A minibinder against Vibrio TusB, one candidate at a time

The starting design is a 90-residue minibinder that lays its third and fourth helices against a largely helical patch of the sulfurtransferase complex subunit TusB from Vibrio. Every structure and binding outcome here is a prediction drawn from a modeled interface, not a measurement.

Target sequence: MLHIVKSVDKLKLALAYSQQKDHILLVEDAVYVCLPNHELFNQISTVEHVSVLKTDLDSRGLQQLASSTLDQVDFDGFVKLTVLNDKSVTW

Starting design: NNNSGEPLISKEEFLEAVEYFLREFLKNPLERQKELAREALREARRANIGPKTKKAFMIAFIVLIETDDPAYIRGAFRVAQKLFRELKAQ

The two are predicted to dock like this:
């Protein structure tokens, strides 16, 4: 299952609902958790399948500040993730 | 179940619809762009093409319908262009 998370305040709930095989995609303001100093960074860094939309990092000026340990995807990658997962939920 | 009675369009008809969409989209203001994307989405739902390719087109058009963010519009439009080129080359 793919979890599309649009905000930081929904991330804890999305993580609690997700299973280990599920994929988390961080979009919009949720991309701020990719900053190493963010309070939820350590929690998101333990997730096996997590990606961040590069478009949203760039539009917020975060490309140089975001942790390189998290997989960055473009819109092509976003579409591929949605196609590979039969089900998706938006938070 | 394969013969649902729905009016399908051929791959070639769909490619013509997408080519028109790609040509007209950037010439138009946001409101008309959304109408073009809704039309393209209707064509994609009825296209006689592979289910994964169909889903990819539908996602790109849905993003174009739902967003006002210029960066998302550019990203989703580029995906539609890439999918068009890939489908045409098959």
């Amino acid at each position: 299952m793919l979890h599309i998370v649009k905000s930081v305040d929904k991330l804890k709930l999305a993580l609690a609902y997700s299973q280990q095989k599920d994929h988390i995609l961080l979009v919009e303001d949720a991309v701020y958790v990719c900053l190493p100093n963010h309070e939820l960074f350590n929690q998101i860094s333990t997730v096996e399948h997590v990606s961040v939309l590069k478009t949203d990092l760039d539009s917020r000026g975060l490309q140089q500040l975001a942790s390189s340990t998290l997989d960055q995807v473009d819109f092509d990658g976003f579409v591929k993730l949605t196609v590979l997962n039969d089900k998706s939920v938006t938070w | 179940n394969n013969n649902s009675g729905e009016p399908l369009i051929s791959k070639e008809e769909f490619l013509e619809a997408v080519e028109y969409f790609l040509r007209e989209f950037l010439k138009n203001p946001l409101e008309r762009q959304k109408e073009l994307a809704r039309e393209a989405l209707r064509e994609a739902r009825r296209a006689n093409i592979g289910p994964k390719t169909k889903k990819a087109f539908m996602i790109a058009f849905i993003v174009l319908i739902e967003t006002d963010d210029p960066a998302y519009i550019r990203g989703a439009f580029r995906v539609a262009q890439k999918l068009f080129r890939e489908l045409k080359a098959q």

On binder helix 3, K52, K55 and I59 gather around target T82 and V83, while binder V63 meets target F75. On helix 4, Y72 lies between target D56 and F75, binder V79 touches target F75 and V79, and binder K82 forms a salt bridge with target D76. All replacements are in the binder, and each candidate is built on the best design so far, the current lead.

The first candidate is K55→H/I59→Q. K55 hydrogen-bonds to the backbone of target T82 and N85, and I59 rests against target T82. The binder bearing this pair is predicted to fall far short of the starting design, and it has no reliable placement on the target. Histidine may be too short to reach the backbone, though the glutamine could also be responsible.

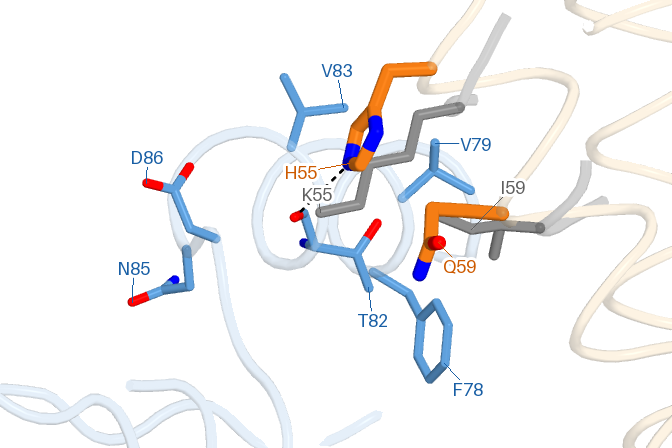
K55→H/I59→Q near target T82, V83 and N85, with old side chains in gray, new ones in orange and target residues in blue. These views use one predicted model apiece and draw its polar contacts as dashes; a bond that most other predictions lack is treated as absent in the text.

V63→Y puts an aromatic ring where a small helix 3 side chain touches target F75. As far as predicted binding goes, the replacement is detrimental. The tyrosine reaches target F78 as well as F75, so touching more of the target does not guarantee a better fit.

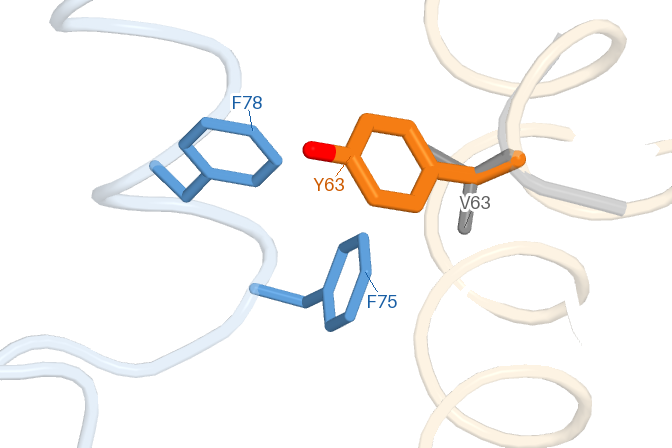
V63→Y beside target F75 and F78.

K55→R/V63→M changes both the lysine that bonds to the target backbone and the valine beside target F75. The result is likely a poorer binder than the current lead. Arginine keeps the hydrogen bond to target T82 but loses that to N85, methionine trades target F75 for F78 and V79, and binder Y72 slips off target T55. Either replacement could be unsettling the fit.

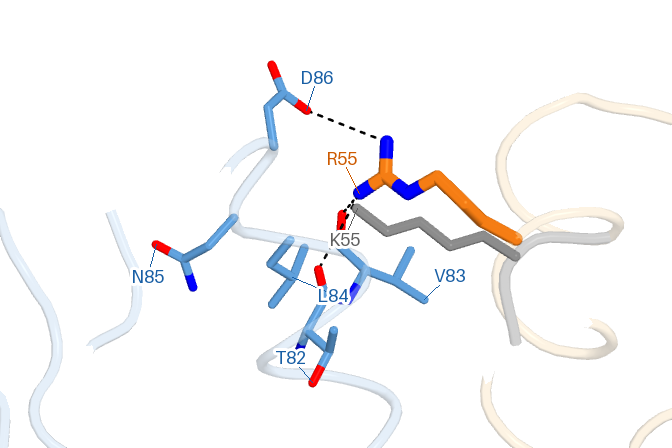
K55→R with target T82, V83 and N85.

A56→L enlarges a helix 3 residue that only grazes target V79 and V83. With this variant, binding is expected to decrease sharply relative to the current lead. No dependable bound arrangement emerges, perhaps because the space around the alanine is too tight for leucine.

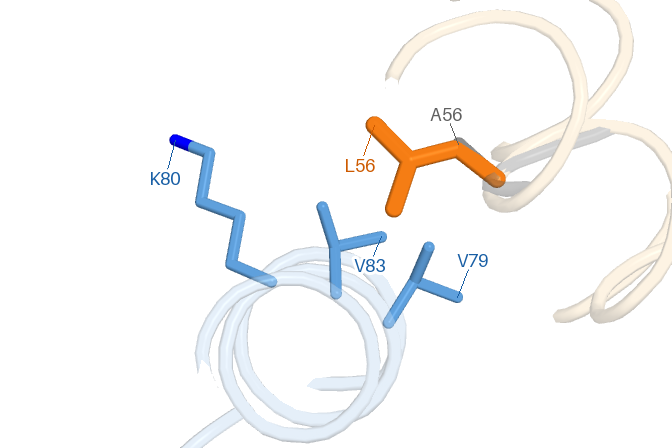
A56→L laid onto the earlier design's pose, near target V79, K80 and V83.

G50→S/I59→T alters a loop glycine with no regular target contact and the isoleucine against target T82. The binder bearing both is predicted to outperform the current lead by a wide margin, and it takes over as lead. T59 hydrogen-bonds to target T82 and nestles against F78, V79 and T82, although binder V63 leaves target F75 and binder K82 sits less snugly against target D76. S50 makes no lasting contact, so threonine's combination of hydroxyl and methyl is the likelier explanation, but the pair is not separated.

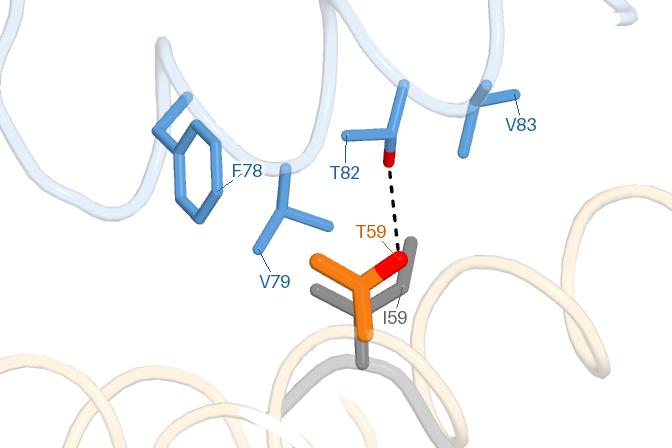
I59→T among target F78, V79, T82 and V83.

E12→R reverses a charge on helix 1, away from the interface. For modeled binding, the replacement is neutral, and it is not kept. The arginine likewise finds no partner on the target.

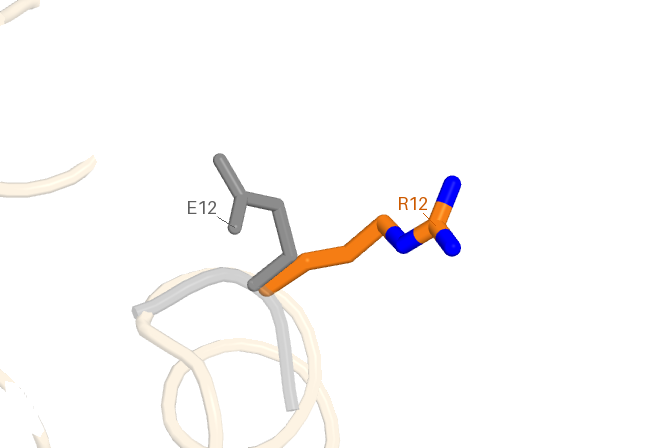
E12→R, with no target residue close enough to draw.

K55→S shortens the lysine, which in the current lead hydrogen-bonds to the backbone of target T82, N85 and D86. This is likely a far poorer binder than the lead, and its position on the target becomes uncertain. Serine can donate a hydrogen bond, but presumably cannot span the distance.

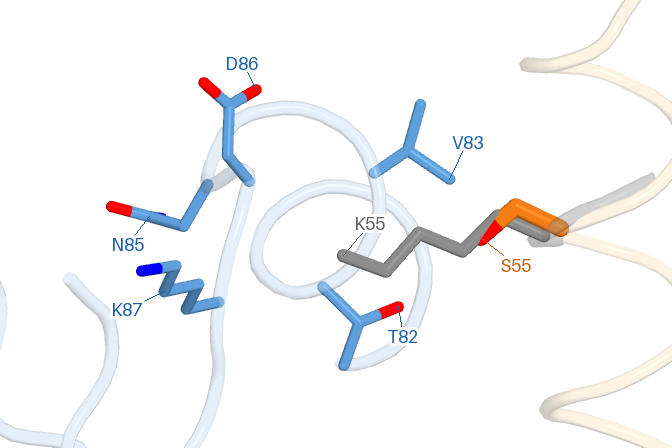
K55→S near target T82, N85 and D86.

N48→P/V63→F changes a loop residue without a steady target partner and the valine that now touches target F78. Binding is expected to drop steeply from the lead's level, and no convincing complex forms. A ring at 63 may be too bulky, as tyrosine suggested, but proline could also distort the loop.

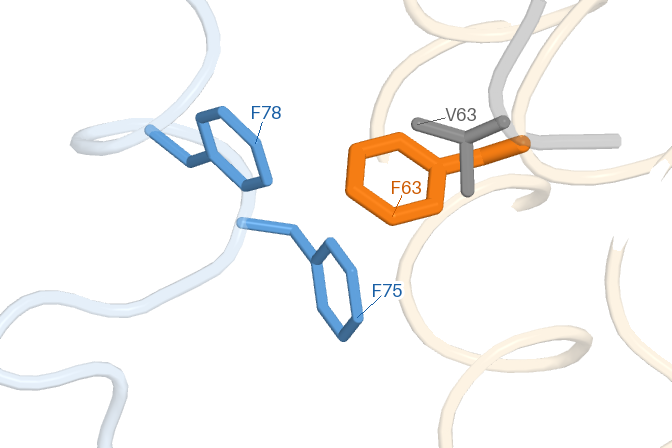
V63→F beside target F75 and F78.

K55→H/Y72→F replaces the backbone-binding lysine along with the tyrosine that lies against target L53, T55, D56 and F75 and hydrogen-bonds to D56. This binder is predicted to underperform the lead badly, with no settled placement. Phenylalanine lacks the hydroxyl and histidine lacks lysine's reach, so polar contacts may suffer on both helices.

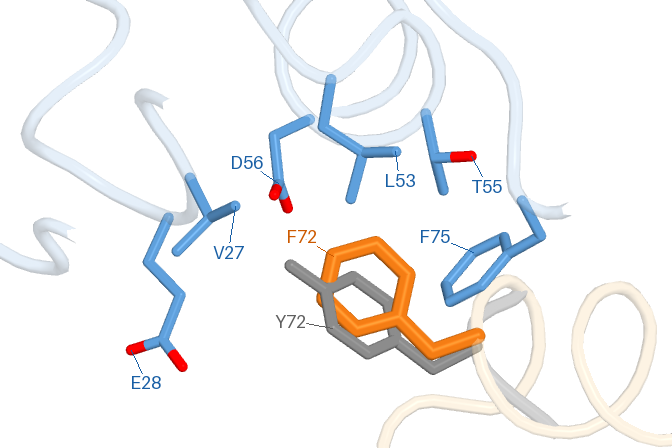
Y72→F laid onto the earlier design's pose, near target L53, T55, D56 and F75.

Q81→E adds a negative charge at a helix 4 position that does not consistently meet the target. Its effect on predicted binding is neutral, and the lead stays. The glutamate also makes no stable contact, a reminder that only part of an interface helix faces its partner.

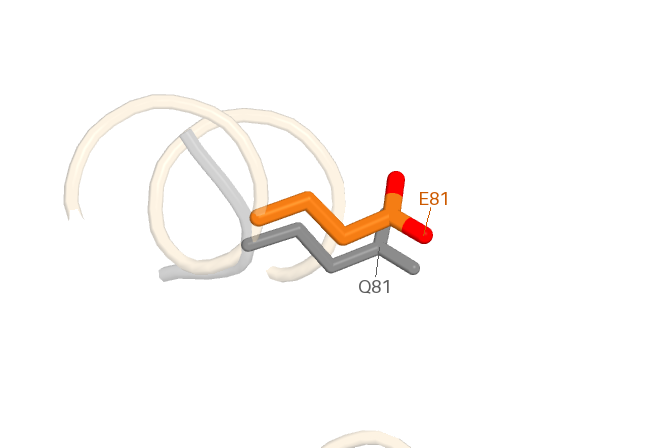
Q81→E, with no target residue near enough to show.

Y72→H exchanges the tyrosine bonded to target D56 for a smaller polar ring. The variant is likely on par with the lead, which keeps its tyrosine. Histidine loses touch with target T55 but retains L53, D56 and F75, including the hydrogen bond. A ring that can donate a hydrogen bond seems to be enough here.

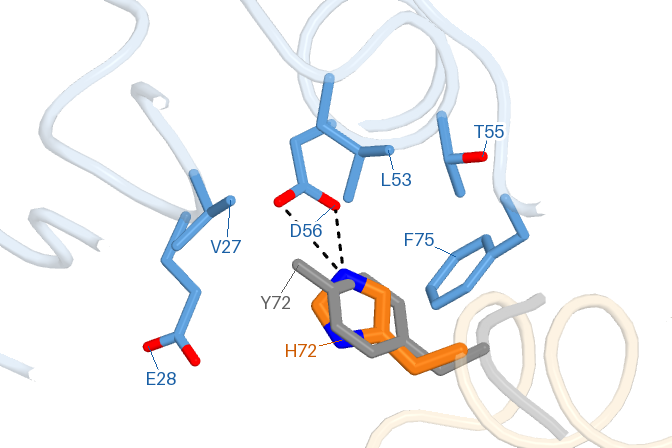
Y72→H with target L53, T55, D56 and F75.

F14→L/T59→V alters a helix 1 residue outside the interface and the threonine that contacts target F78, V79 and T82. Binding is expected to decrease relative to the lead. Valine touches only target T82 and makes no hydrogen bond. Since valine and threonine are nearly the same shape, this points to the hydroxyl, though F14→L might affect the binder's own fold.

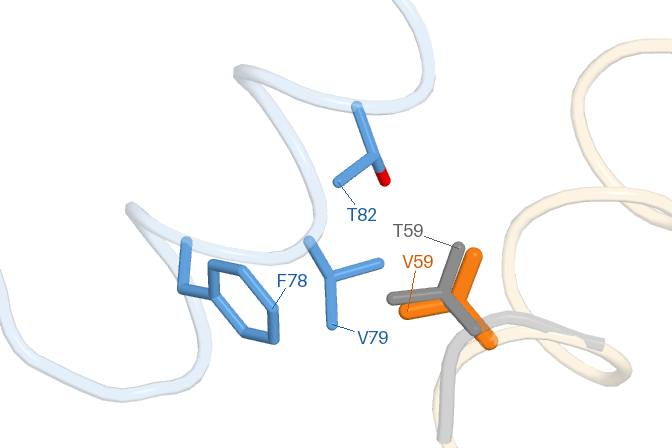
T59→V beside target F78, V79 and T82.

Y72→A/G75→R removes the ring between target D56 and F75 and enlarges a helix 4 glycine that just brushes target F75. The binder bearing them is predicted to do far worse than the lead and cannot be placed with confidence. Losing the ring and crowding in an arginine are both plausible causes.

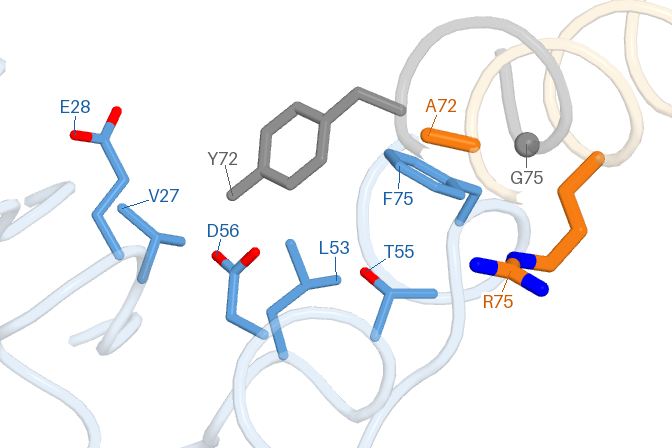
Y72→A/G75→R near target L53, T55, D56 and F75.

Y72→M puts a flexible, nonpolar chain in place of the ring that bonds to target D56. As far as predicted binding goes, this is strongly detrimental, and no clear binding mode remains. Set beside the histidine result, it suggests that hydrophobic bulk cannot stand in for a hydrogen-bonding ring.

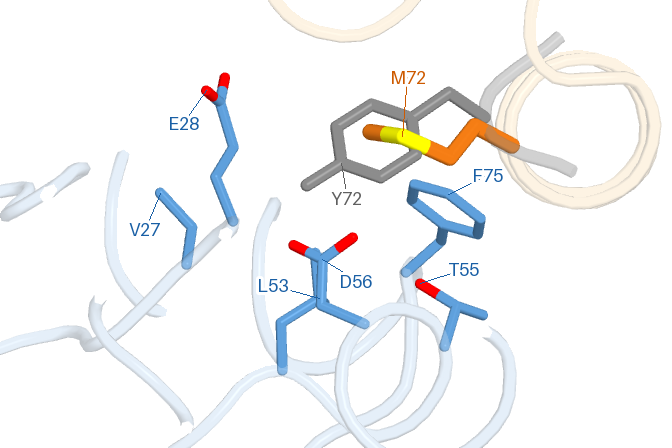
Y72→M near target L53, D56 and F75.

K82→F replaces the helix 4 lysine that pairs with target D76 and also lies near the like charge of target K80. It is likely a much poorer binder than the lead, with no trustworthy pose. Losing the salt bridge probably costs more than easing the repulsion returns.

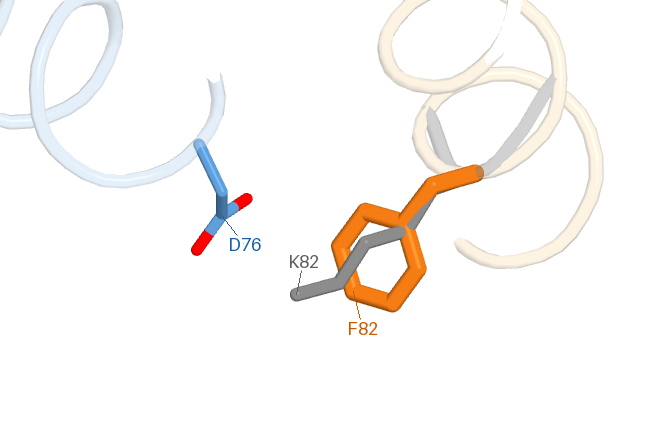
K82→F laid onto the earlier design's pose, beside target D76.

G75→D gives a short acidic side chain to the glycine that skims target F75. Binding is expected to increase, and this candidate becomes the current lead. The aspartate hydrogen-bonds to target T55 and leans on target F75, which binder V63 and A76 now touch as well. The new polar contact may help seat the binder around that ring.

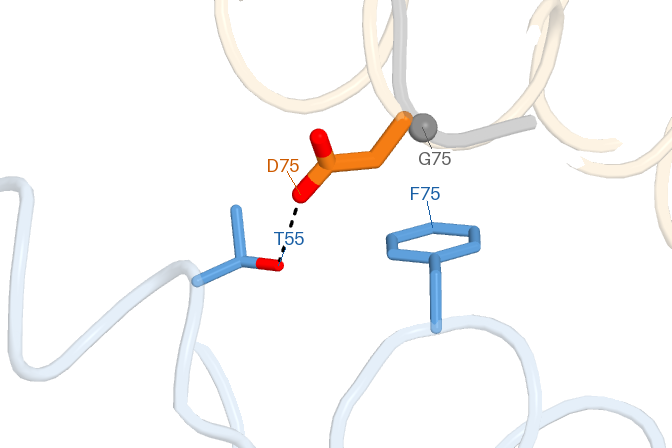
G75→D with target T55 and F75.

K55→M/Y72→E changes the lysine that grips the target's T82, N85 and D86 backbone and the tyrosine bonded to target D56. This binder is predicted to fall far behind the lead, and its placement is unresolved. Methionine's side chain cannot donate hydrogen bonds, and glutamate may repel target D56, so either could account for the loss.

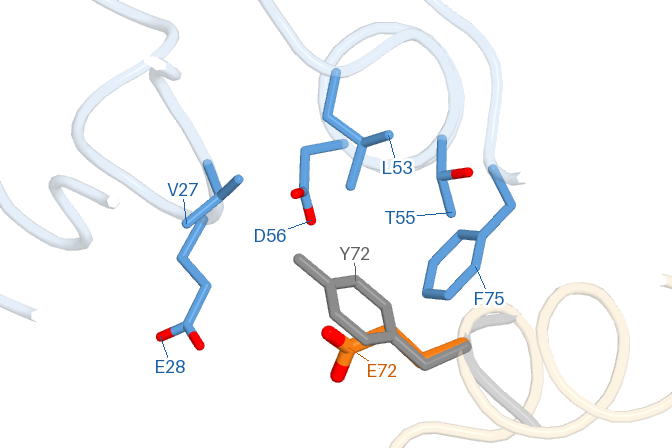
Y72→E laid onto the earlier design's pose, near target E28, D56 and F75.

A56→F/A76→M enlarges two alanines, the first lightly touching target V79 and V83, the second against target F75. For modeled binding, the pair is highly detrimental. F56 reaches target V79, K80 and V83, and M76 meets target F75, F78 and V79. However, binder K55 no longer rests on target T82, and binder V63 shifts from target F75 to F78. The added bulk may wedge the helices out of their better position.

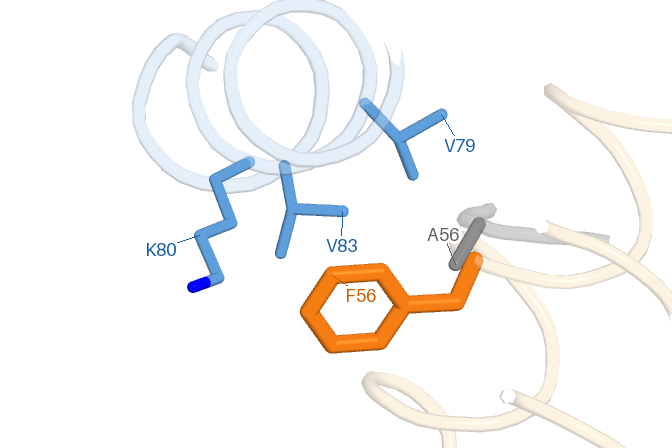
A56→F against target V79, K80 and V83.

D75→I substitutes a branched hydrophobic residue for the aspartate that contacts target T55 and F75. The result is likely a far poorer binder than the lead, without a well-defined complex. Isoleucine cannot make the hydrogen bond, but glycine managed without it, so crowding probably contributes too.

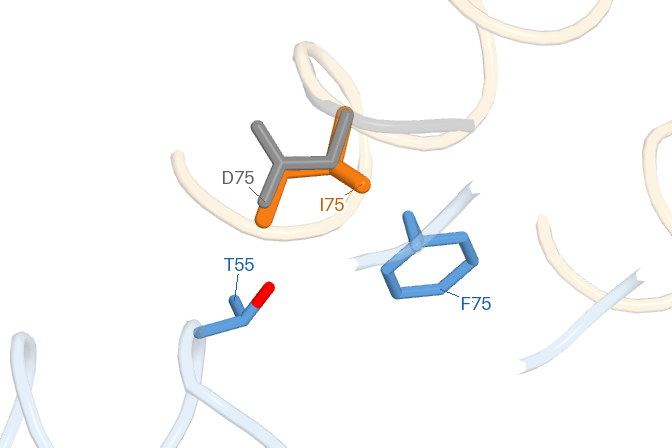
D75→I laid onto the earlier design's pose, near target T55 and F75.

The best design overall carries G50→S/I59→T/G75→D. Its interface is modeled with confidence, and it is predicted to bind far better than the starting design.

Final design: NNNSGEPLISKEEFLEAVEYFLREFLKNPLERQKELAREALREARRANISPKTKKAFMTAFIVLIETDDPAYIRDAFRVAQKLFRELKAQ

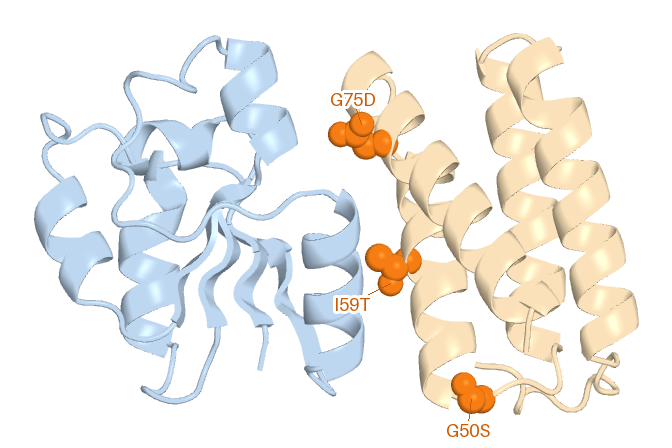
The whole final complex, with the target in pale blue, the binder in pale orange and side chains that differ from the start as orange spheres.

The predictions favor a binder that covers the target's F75, V79, T82 and V83 with compact side chains and secures that patch with well-placed polar contacts. On helix 3, they favor lysine at 55 to reach the backbone of target T82, N85 and D86, and threonine at 59 to bond with target T82, though that threonine arrived together with S50. On helix 4, they favor tyrosine or histidine at 72 for target D56, aspartate at 75 for target T55, and lysine at 82 for target D76.

They disfavor shortening binder K55 or trading these polar side chains for purely hydrophobic ones. They also argue for keeping binder A56, V63 and probably A76 small: every candidate that enlarges one of them is predicted to bind worse, even when the larger side chain touches more of the target.